The target is the bacterial PhnA protein.

Target sequence: MFWRIITHTCGHRERISADGPYVVVEQRLRKARQSMCDSCTGHVNRWDNKLLGFCDLWGTQRQCDQAEPIRRRALNRVDALARHARIGEQDAFAVLRRQILHRDDAAWWIEHRDDAVEILAQNIEL

Starting nanobody, numbered sequentially like the target: QVQLVETGGGLVQPGGSLRLSCTASGFTISNYLMTWYRQAPGKQRELVAVIGASGSSTNYTDSVRGRFTISRDNTKNMVYLQMNSLKPEDTAVYYCNVFLRRSWGQGTQVTVSS

Predicted complex (target, then binder):
């Protein structure tokens, strides 16, 4: 297995696989040089989500870092749906939004990355 | 994908009663918040009543509070609207809807004629 060391925009270094065709490898390396490392990306995501009102996640650091973009996409989807809410749905969207903001189990977010909103929309009471 | 079926409308005299029913074709509604709306000719659709997923929480628009009762039977996959003390201003097509679904059924016509 061949690999190269690159420097991310955050200044941290990463070993990245250099296996495969030259063009594919060069695109992979270029994309990595143009981004933050996974750790810095996780810190920015967590900070951004804290500003939006998300609670702190519970789980391993890796799980929490992975769950941050997942729960952010769920909130964005709910907010997009709420912009087209039917009259009378506003309280239900408020409950759903609050459930998203307060769901603190990182492993749950990872497990439900494709259906979190549908699951949290069930069993809504006013 | 979700098709809602409203039934139980009809013609009734003022002061009369009707019971509307709602279910979904090919979809279970028992875990979802459900809402009744109505639309009179030339007017926008308006909220009538809402019921939480278990049936334990409800709310109503002011013009029907005390006269209409929303309920559900999750074992039958049904939501109901009991309409008592009907007035001519209740004349409308009544629609049910499932939270997060973006489709309407055909509705059921309620006509209260004096």
């Amino acid at each position: 297995m061949f690999w190269r060391i690159i420097t991310h925009t955050c200044g941290h270094r990463e070993r990245i696989s250099a296996d495969g065709p030259y063009v594919v490898v060069e695109q992979r390396l270029r994309k990595a040089r143009q981004s933050m490392c996974d750790s810095c990306t996780g810190h920015v995501n967590r900070w951004d989500n804290k500003l939006l009102g998300f609670c702190d996640l519970w789980g391993t650091q890796r799980q929490c870092d992975q769950a941050e973009p997942i729960r952010r996409r769920a909130l964005n989807r709910v907010d997009a749906l709420a912009r087209h809410a039917r009259i009378g749905e506003q309280d239900a969207f408020a409950v759903l939004r609050r459930q998203i903001l307060h769901r603190d189990d990182a492993a749950w977010w990872i497990e439900h990355r494709d259906d979190a909103v549908e699951i949290l929309a069930q069993n809504i009471e006013l | 994908q979700v098709q809602l079926v409203e039934t139980g409308g009809g013609l009734v005299q003022p002061g009369g009663s009707l019971r509307l029913s709602c279910t979904a074709s090919g979809f279970t509604i028992s875990n979802y918040l459900m809402t009744w709306y109505r639309q009179a000719p030339g007017k926008q659709r308006e909220l009538v009543a809402v019921i939480g997923a278990s049936g334990s929480s409800t709310n109503y628009t002011d013009s029907v509070r005390g006269r209409f009762t929303i309920s559900r039977d999750n074992t039958k996959n049904m939501v109901y609207l009991q309409m008592n003390s009907l007035k001519p201003e209740d004349t409308a097509v009544y629609y049910c809807n499932v939270f997060l679904r973006r489709s309407w059924g055909q509705g059921t016509q309620v006509t209260v004629s004096s």

All structures and changes in binding described here come from computation rather than measurement.

## Variant 1

The swaps L33W and F99K make predicted binding much weaker. In the starting design, L33 in CDR1 rests against target L126, while F99 in CDR3 lies among target E89, A92, F93, L96, A121 and I124. The variant has no reliable pose, so its contacts are unknown. Burying a charged lysine in that largely nonpolar pocket is probably costly, and tryptophan may crowd its neighbours.

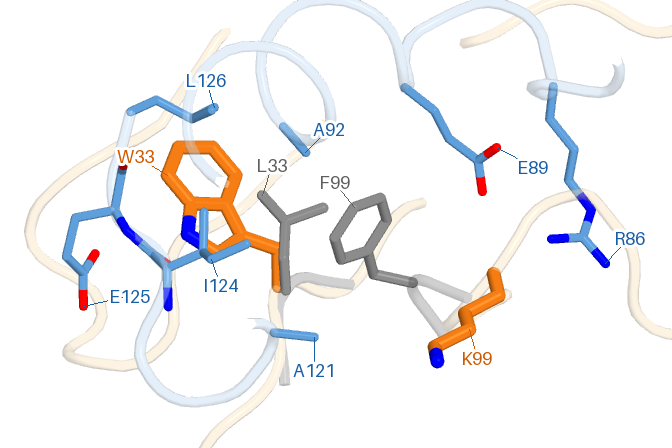
F99K and L33W overlaid on the earlier pose near target A92, I124 and L126, with old side chains gray, new ones orange and target residues blue. Each close-up shows one of several predicted models, with close polar atoms joined by dashes; the description keeps to bonds found in a majority of the models.

## Variant 2

With V50L and F99Y, the modelled interface deteriorates sharply, leaving no dependable pose. V50 in CDR2 normally touches target L126, where leucine may be too large. Tyrosine keeps the ring at binder position 99 but adds a hydroxyl that may find no partner.

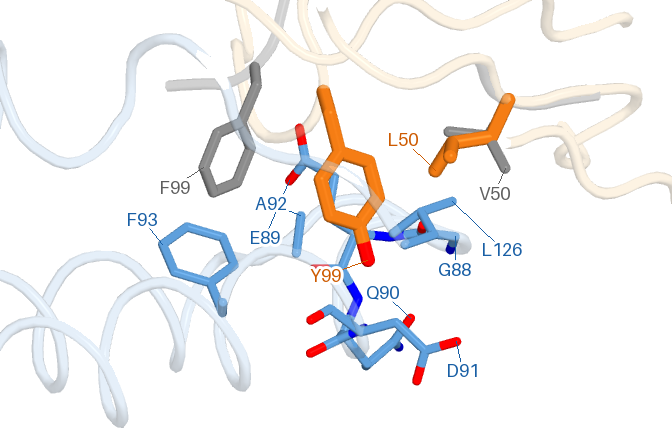
F99Y and V50L overlaid on the earlier pose near target A92, F93 and L126.

## Variant 3

Combining N31S and Y32S in CDR1 gives far weaker predicted binding and an uncertain pose. Both original residues lean on target Q122, and the N31 backbone hydrogen-bonds to that of target N123. Shortening both side chains may leave this edge unsupported.

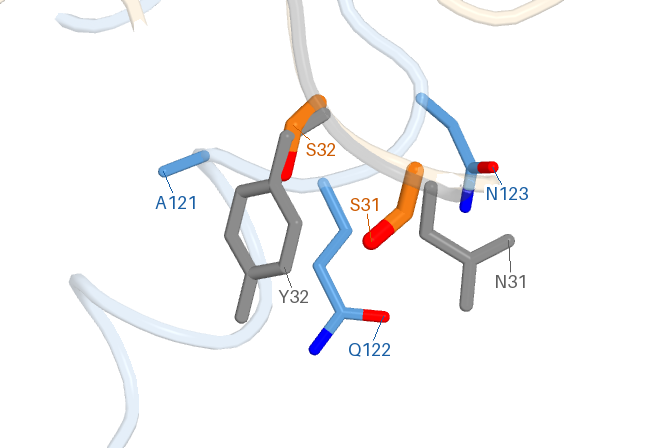
N31S and Y32S overlaid on the earlier pose beside target Q122 and N123.

## Variant 4

A variant carrying S54R, G55R and F99I is predicted to bind much worse and cannot be placed reliably. In CDR2, S54 hydrogen-bonds to target E125 and G55 grazes it. Arginines complement glutamate in charge but may not fit here, while isoleucine gives up the broad, flat face of binder F99.

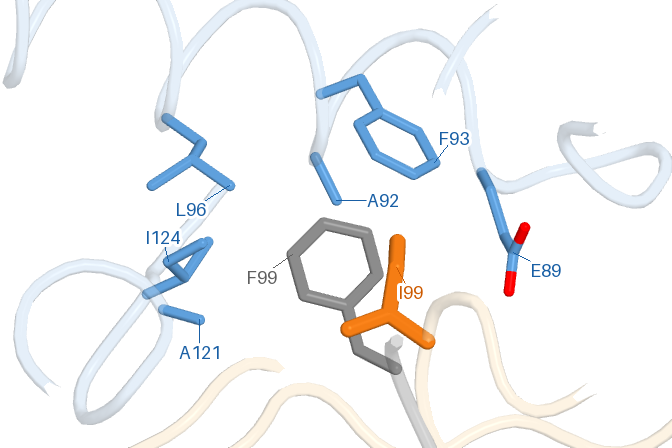
F99I overlaid on the earlier pose among target F93, L96 and I124.

## Variant 5

G52F, S54F and S57E together weaken the modelled interaction severely, and no trustworthy pose emerges. Binder G52 just reaches target I124 and E125, and both serines hydrogen-bond to E125. Phenylalanines add bulk without side-chain hydrogen bonds, and the new glutamate could repel E125.

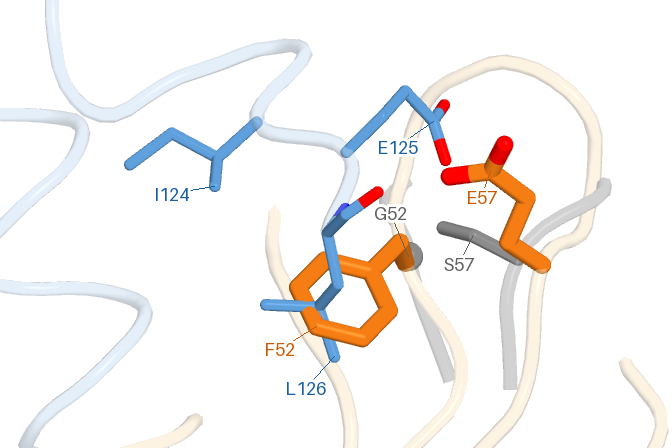
S57E and G52F overlaid on the earlier pose beside target I124, E125 and L126.

## Variant 6

After Y32T, G52R and R102L, predicted binding is far weaker and the pose is unresolved. R102 in CDR3 touches target H84 but lies near the like charge of target R86. Any relief from removing that repulsion may be outweighed by crowding at binder position 52 or by losing the Y32 ring against target Q122.

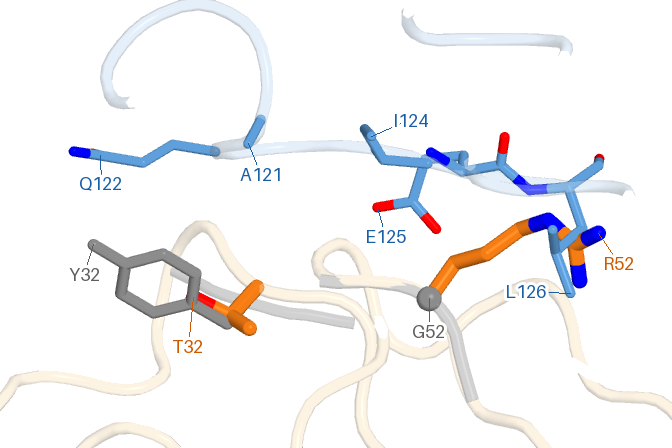
G52R and Y32T overlaid on the earlier pose near target Q122, I124 and E125.

## Variant 7

Pairing F99L with R102T weakens predicted binding, though less severely. Leucine stays nonpolar but may underfill the pocket around target F93, and threonine removes the charge near target R86. With no reliable pose, neither effect can be confirmed.

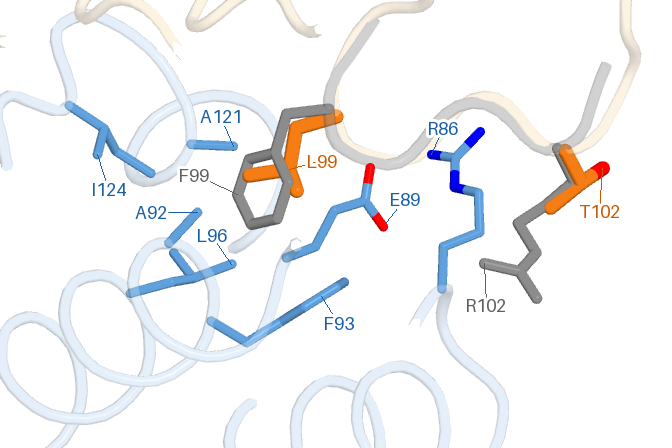
F99L and R102T near target R86, F93 and L96.

## Variant 8

The modelled interface deteriorates greatly with L33V and R102Y. Valine shortens the side chain that reaches target L126, while tyrosine brings a rigid ring near target H84. The pose is too uncertain to implicate either swap, and the starting nanobody remains the working design.

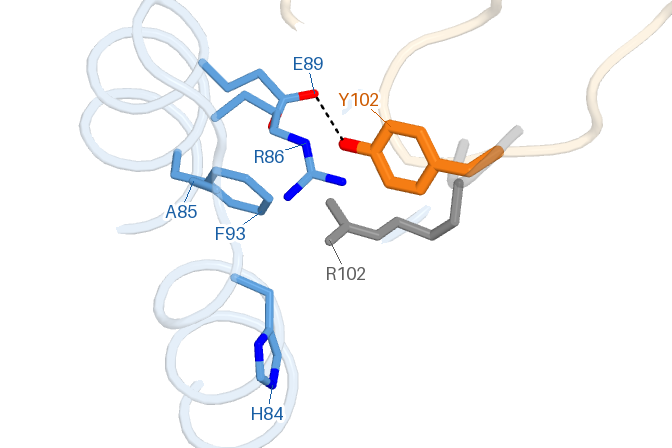
R102Y near target H84 and R86.

## Variant 9

With S30K, A53S and N97S, predicted binding is stronger, and this becomes the working design. Binder position 30 makes no lasting contact before or after. S53 retains alanine's contacts with target N123, I124 and E125. S97 gives up asparagine's hydrogen bond to target R86, but the binder's R102 backbone gains one, while its L100 loses touch with target L96. The smaller residue at 97 may let R86 settle differently, although no swap is tested alone.

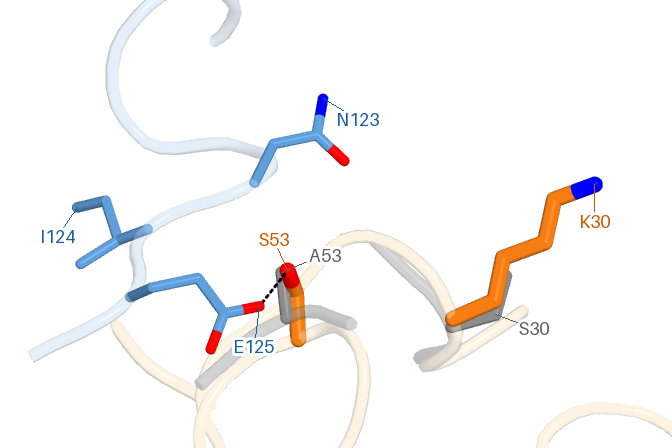
A53S and S30K, shown with target N123, I124 and E125.

## Variant 10

Y32S and R102P improve the modelled interface, and both are carried forward. S32 no longer touches target Q122. P102 loses arginine's contacts with target H84 but keeps the backbone hydrogen bond to target R86. Binder V98 gains a backbone hydrogen bond to R86, and binder L33 now meets target A92. Proline may help by stiffening CDR3 and removing a positive charge. Y32S also appeared in variant 3, so its effect seems to depend on the accompanying residues.

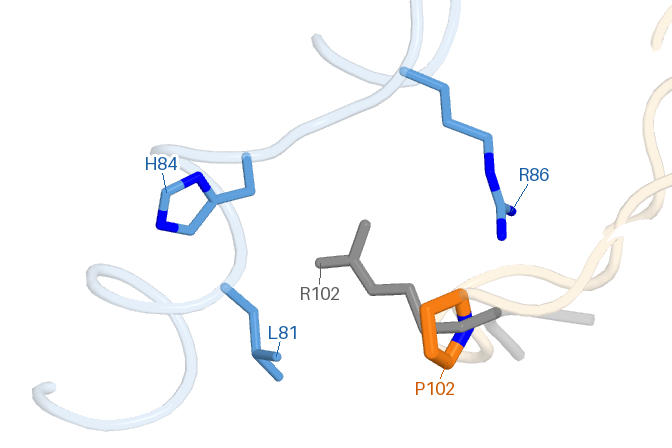
R102P near target L81, H84 and R86.

## Variant 11

Adding L33M and S56R makes predicted binding much weaker. Binder L33 now lies against target A92, I124 and L126, whereas methionine misses I124. R56 loses serine's faint contact with target E125 and forms no lasting salt bridge, and binder S53 stops packing against target N123. A branched side chain may suit position 33 better.

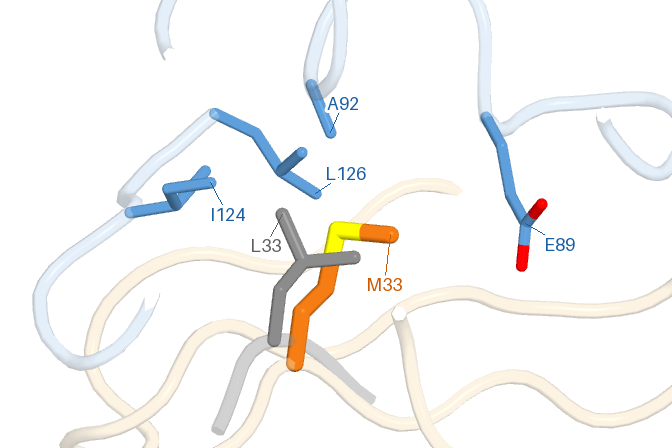
L33M among target A92, I124 and L126.

## Variant 12

S97R with F99V is predicted to bind far worse, with no credible pose. Binder S97 now rests against target R86, so arginine would bring like charges together. Valine probably also leaves empty much of the pocket that binder F99 fills.

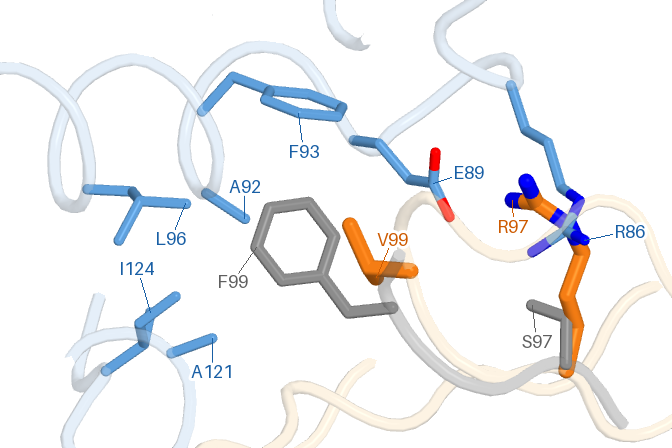
F99V and S97R overlaid on the earlier pose near target R86, F93 and L96.

## Variant 13

The modelled interaction gets much weaker with N31S and P102W, and the pose becomes unreliable. Serine offers target Q122 less surface than asparagine does. Tryptophan removes proline's constraint, possibly disturbing the backbone hydrogen bond to target R86.

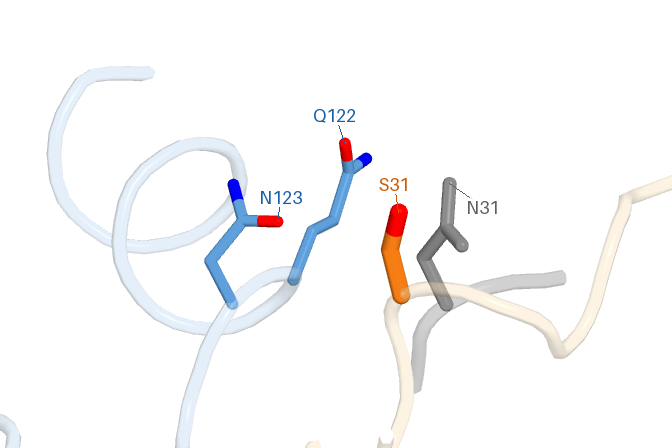
N31S beside target Q122 and N123.

## Variant 14

S53I, S57N and R101S bring a large drop in predicted binding and leave the pose undetermined. Binder S53 hydrogen-bonds to the backbone of target Q122 and I124, which an isoleucine side chain cannot do. S57 bonds to target E125 and the L126 backbone, a geometry asparagine may miss. Binder R101 holds target R86 through its backbone, so the effect of serine there is less obvious.

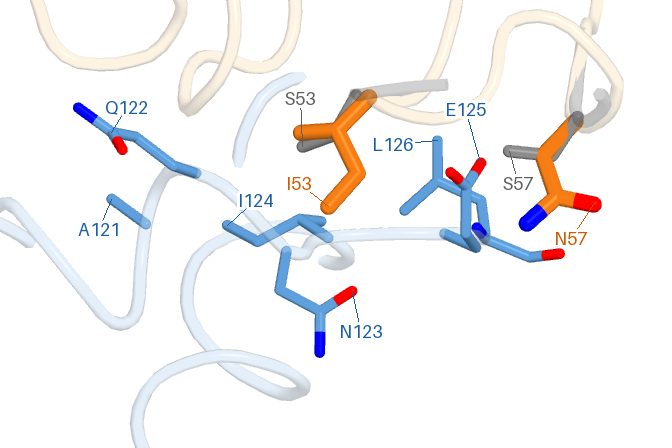
S53I and S57N overlaid on the earlier pose along target A121 to L126.

## Variant 15

With V98S and F99P in CDR3, the modelled interface deteriorates heavily and no firm pose remains. The V98 backbone hydrogen-bonds to target R86. Proline next door could distort that backbone, besides removing the ring that contacts target F93 and L96.

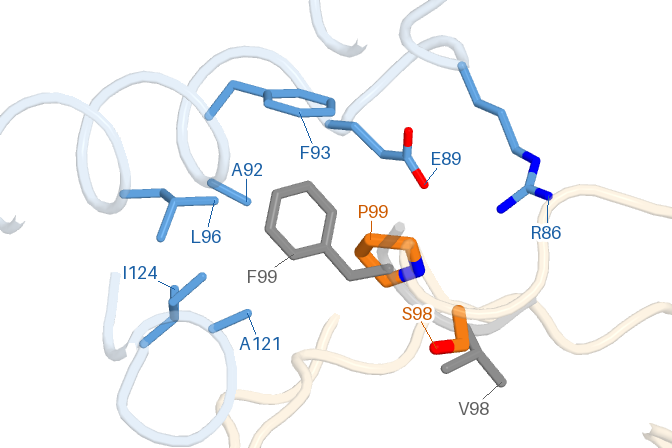
F99P and V98S overlaid on the earlier pose near target R86, F93 and L96.

## Variant 16

Predicted binding is far weaker for N31S, S57N and S97N, with the pose in doubt. The swaps alter the binder's contacts with target Q122, E125 and R86, respectively, and the last restores the starting asparagine. N31S and S57N recur only in variants that fare poorly, but neither appears alone.

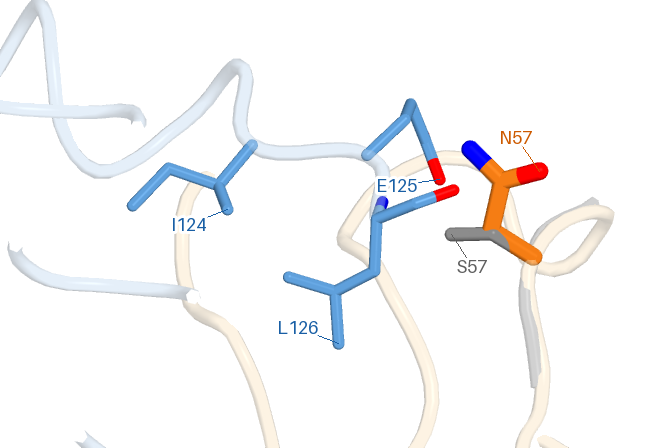
S57N overlaid on the earlier pose beside target I124, E125 and L126.

## Variant 17

The variant with S56L and S103Q is predicted to bind better and replaces the working design. L56 in CDR2 loses serine's faint contact with target E125, while Q103 in CDR3 only brushes target R86, as serine did. The contacts do not explain the gain.

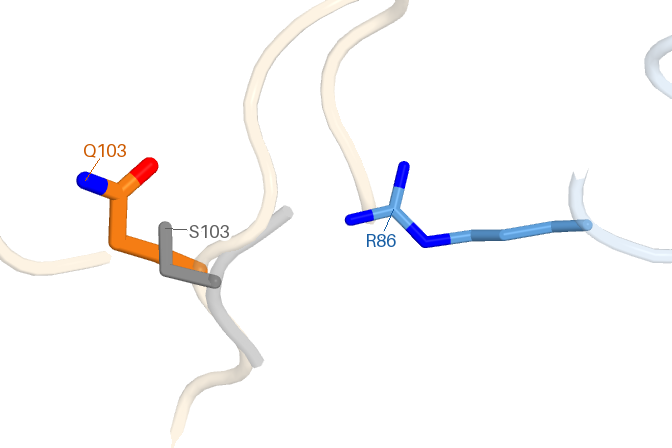
S103Q beside target R86.

## Variant 18

G52P, S57Q and F99L weaken the modelled interaction. Binder P52 and Q57 both lie against target E125, but the hydrogen bonds of S57 disappear, as do those from S53 to target I124. L99 retains target E89, A92 and F93 but no longer reaches L96, A121 or I124. New contacts from binder L100 to target V117 and E118 apparently do not compensate.

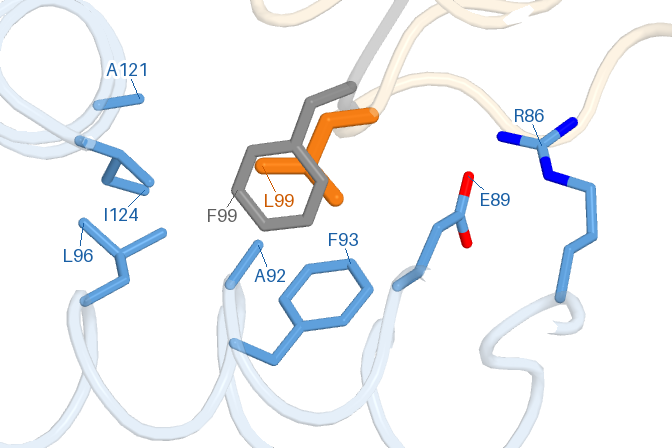
F99L among target A92, F93, L96, A121 and I124.

## Variant 19

With L33V and M34L in CDR1, predicted binding is stronger, and both swaps are kept. V33 still meets target A92 and I124 but releases L126. Binder position 34 has no lasting target contact and might act through the nanobody's core, but the contacts give no clear reason. The poor result for L33V in variant 8 may therefore reflect R102Y or the earlier background.

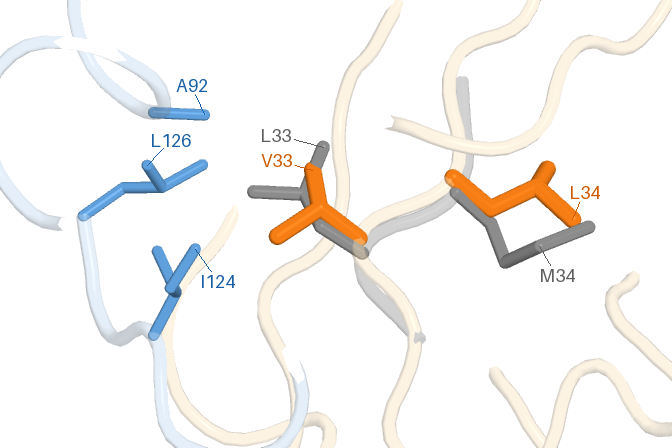
L33V near target A92, I124 and L126.

## What the target wants

Variant 19 is the best design overall, with a confidently modelled interface and far stronger predicted binding than the start. It carries S30K, Y32S, L33V, M34L, A53S, S56L, N97S, R102P and S103Q.

Final sequence: QVQLVETGGGLVQPGGSLRLSCTASGFTIKNSVLTWYRQAPGKQRELVAVIGSSGLSTNYTDSVRGRFTISRDNTKNMVYLQMNSLKPEDTAVYYCSVFLRPQWGQGTQVTVSS

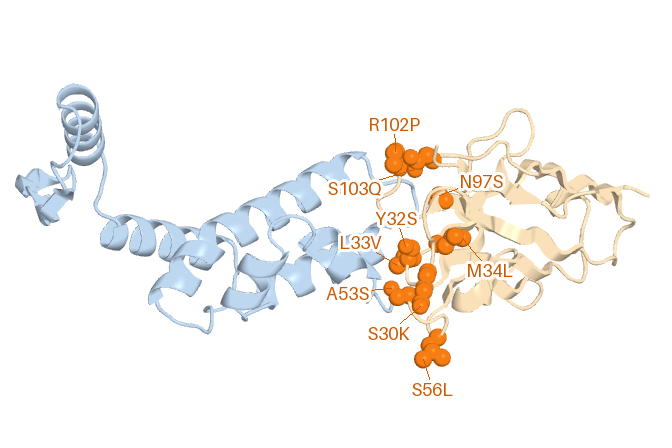
The final complex, with the target pale blue, the binder pale orange and changed side chains as orange spheres.

The predictions favor phenylalanine at binder position 99, filling the pocket around target A92, F93, L96, A121 and I124. Every variant replacing it fares worse, although each also carries other swaps. Nonpolar L100, V33 and V50 extend the binder's cover over this surface and target L126.

Along target Q122 to L126, the models favor small hydrogen-bonding side chains, with serines at binder positions 53, 54 and 57, alongside N31 and G52. Target R86 is held by the backbone of binder V98 and R101, with serine at 97 and proline at 102 nearby. Framework residues W104, Y37 and L47 meet target R86, I87 and G88, respectively, and are never varied.

The predictions suggest avoiding bulky residues at binder positions 52 to 54, negative charge facing target E125, positive side chains facing target R86, and the loss of phenylalanine at binder position 99.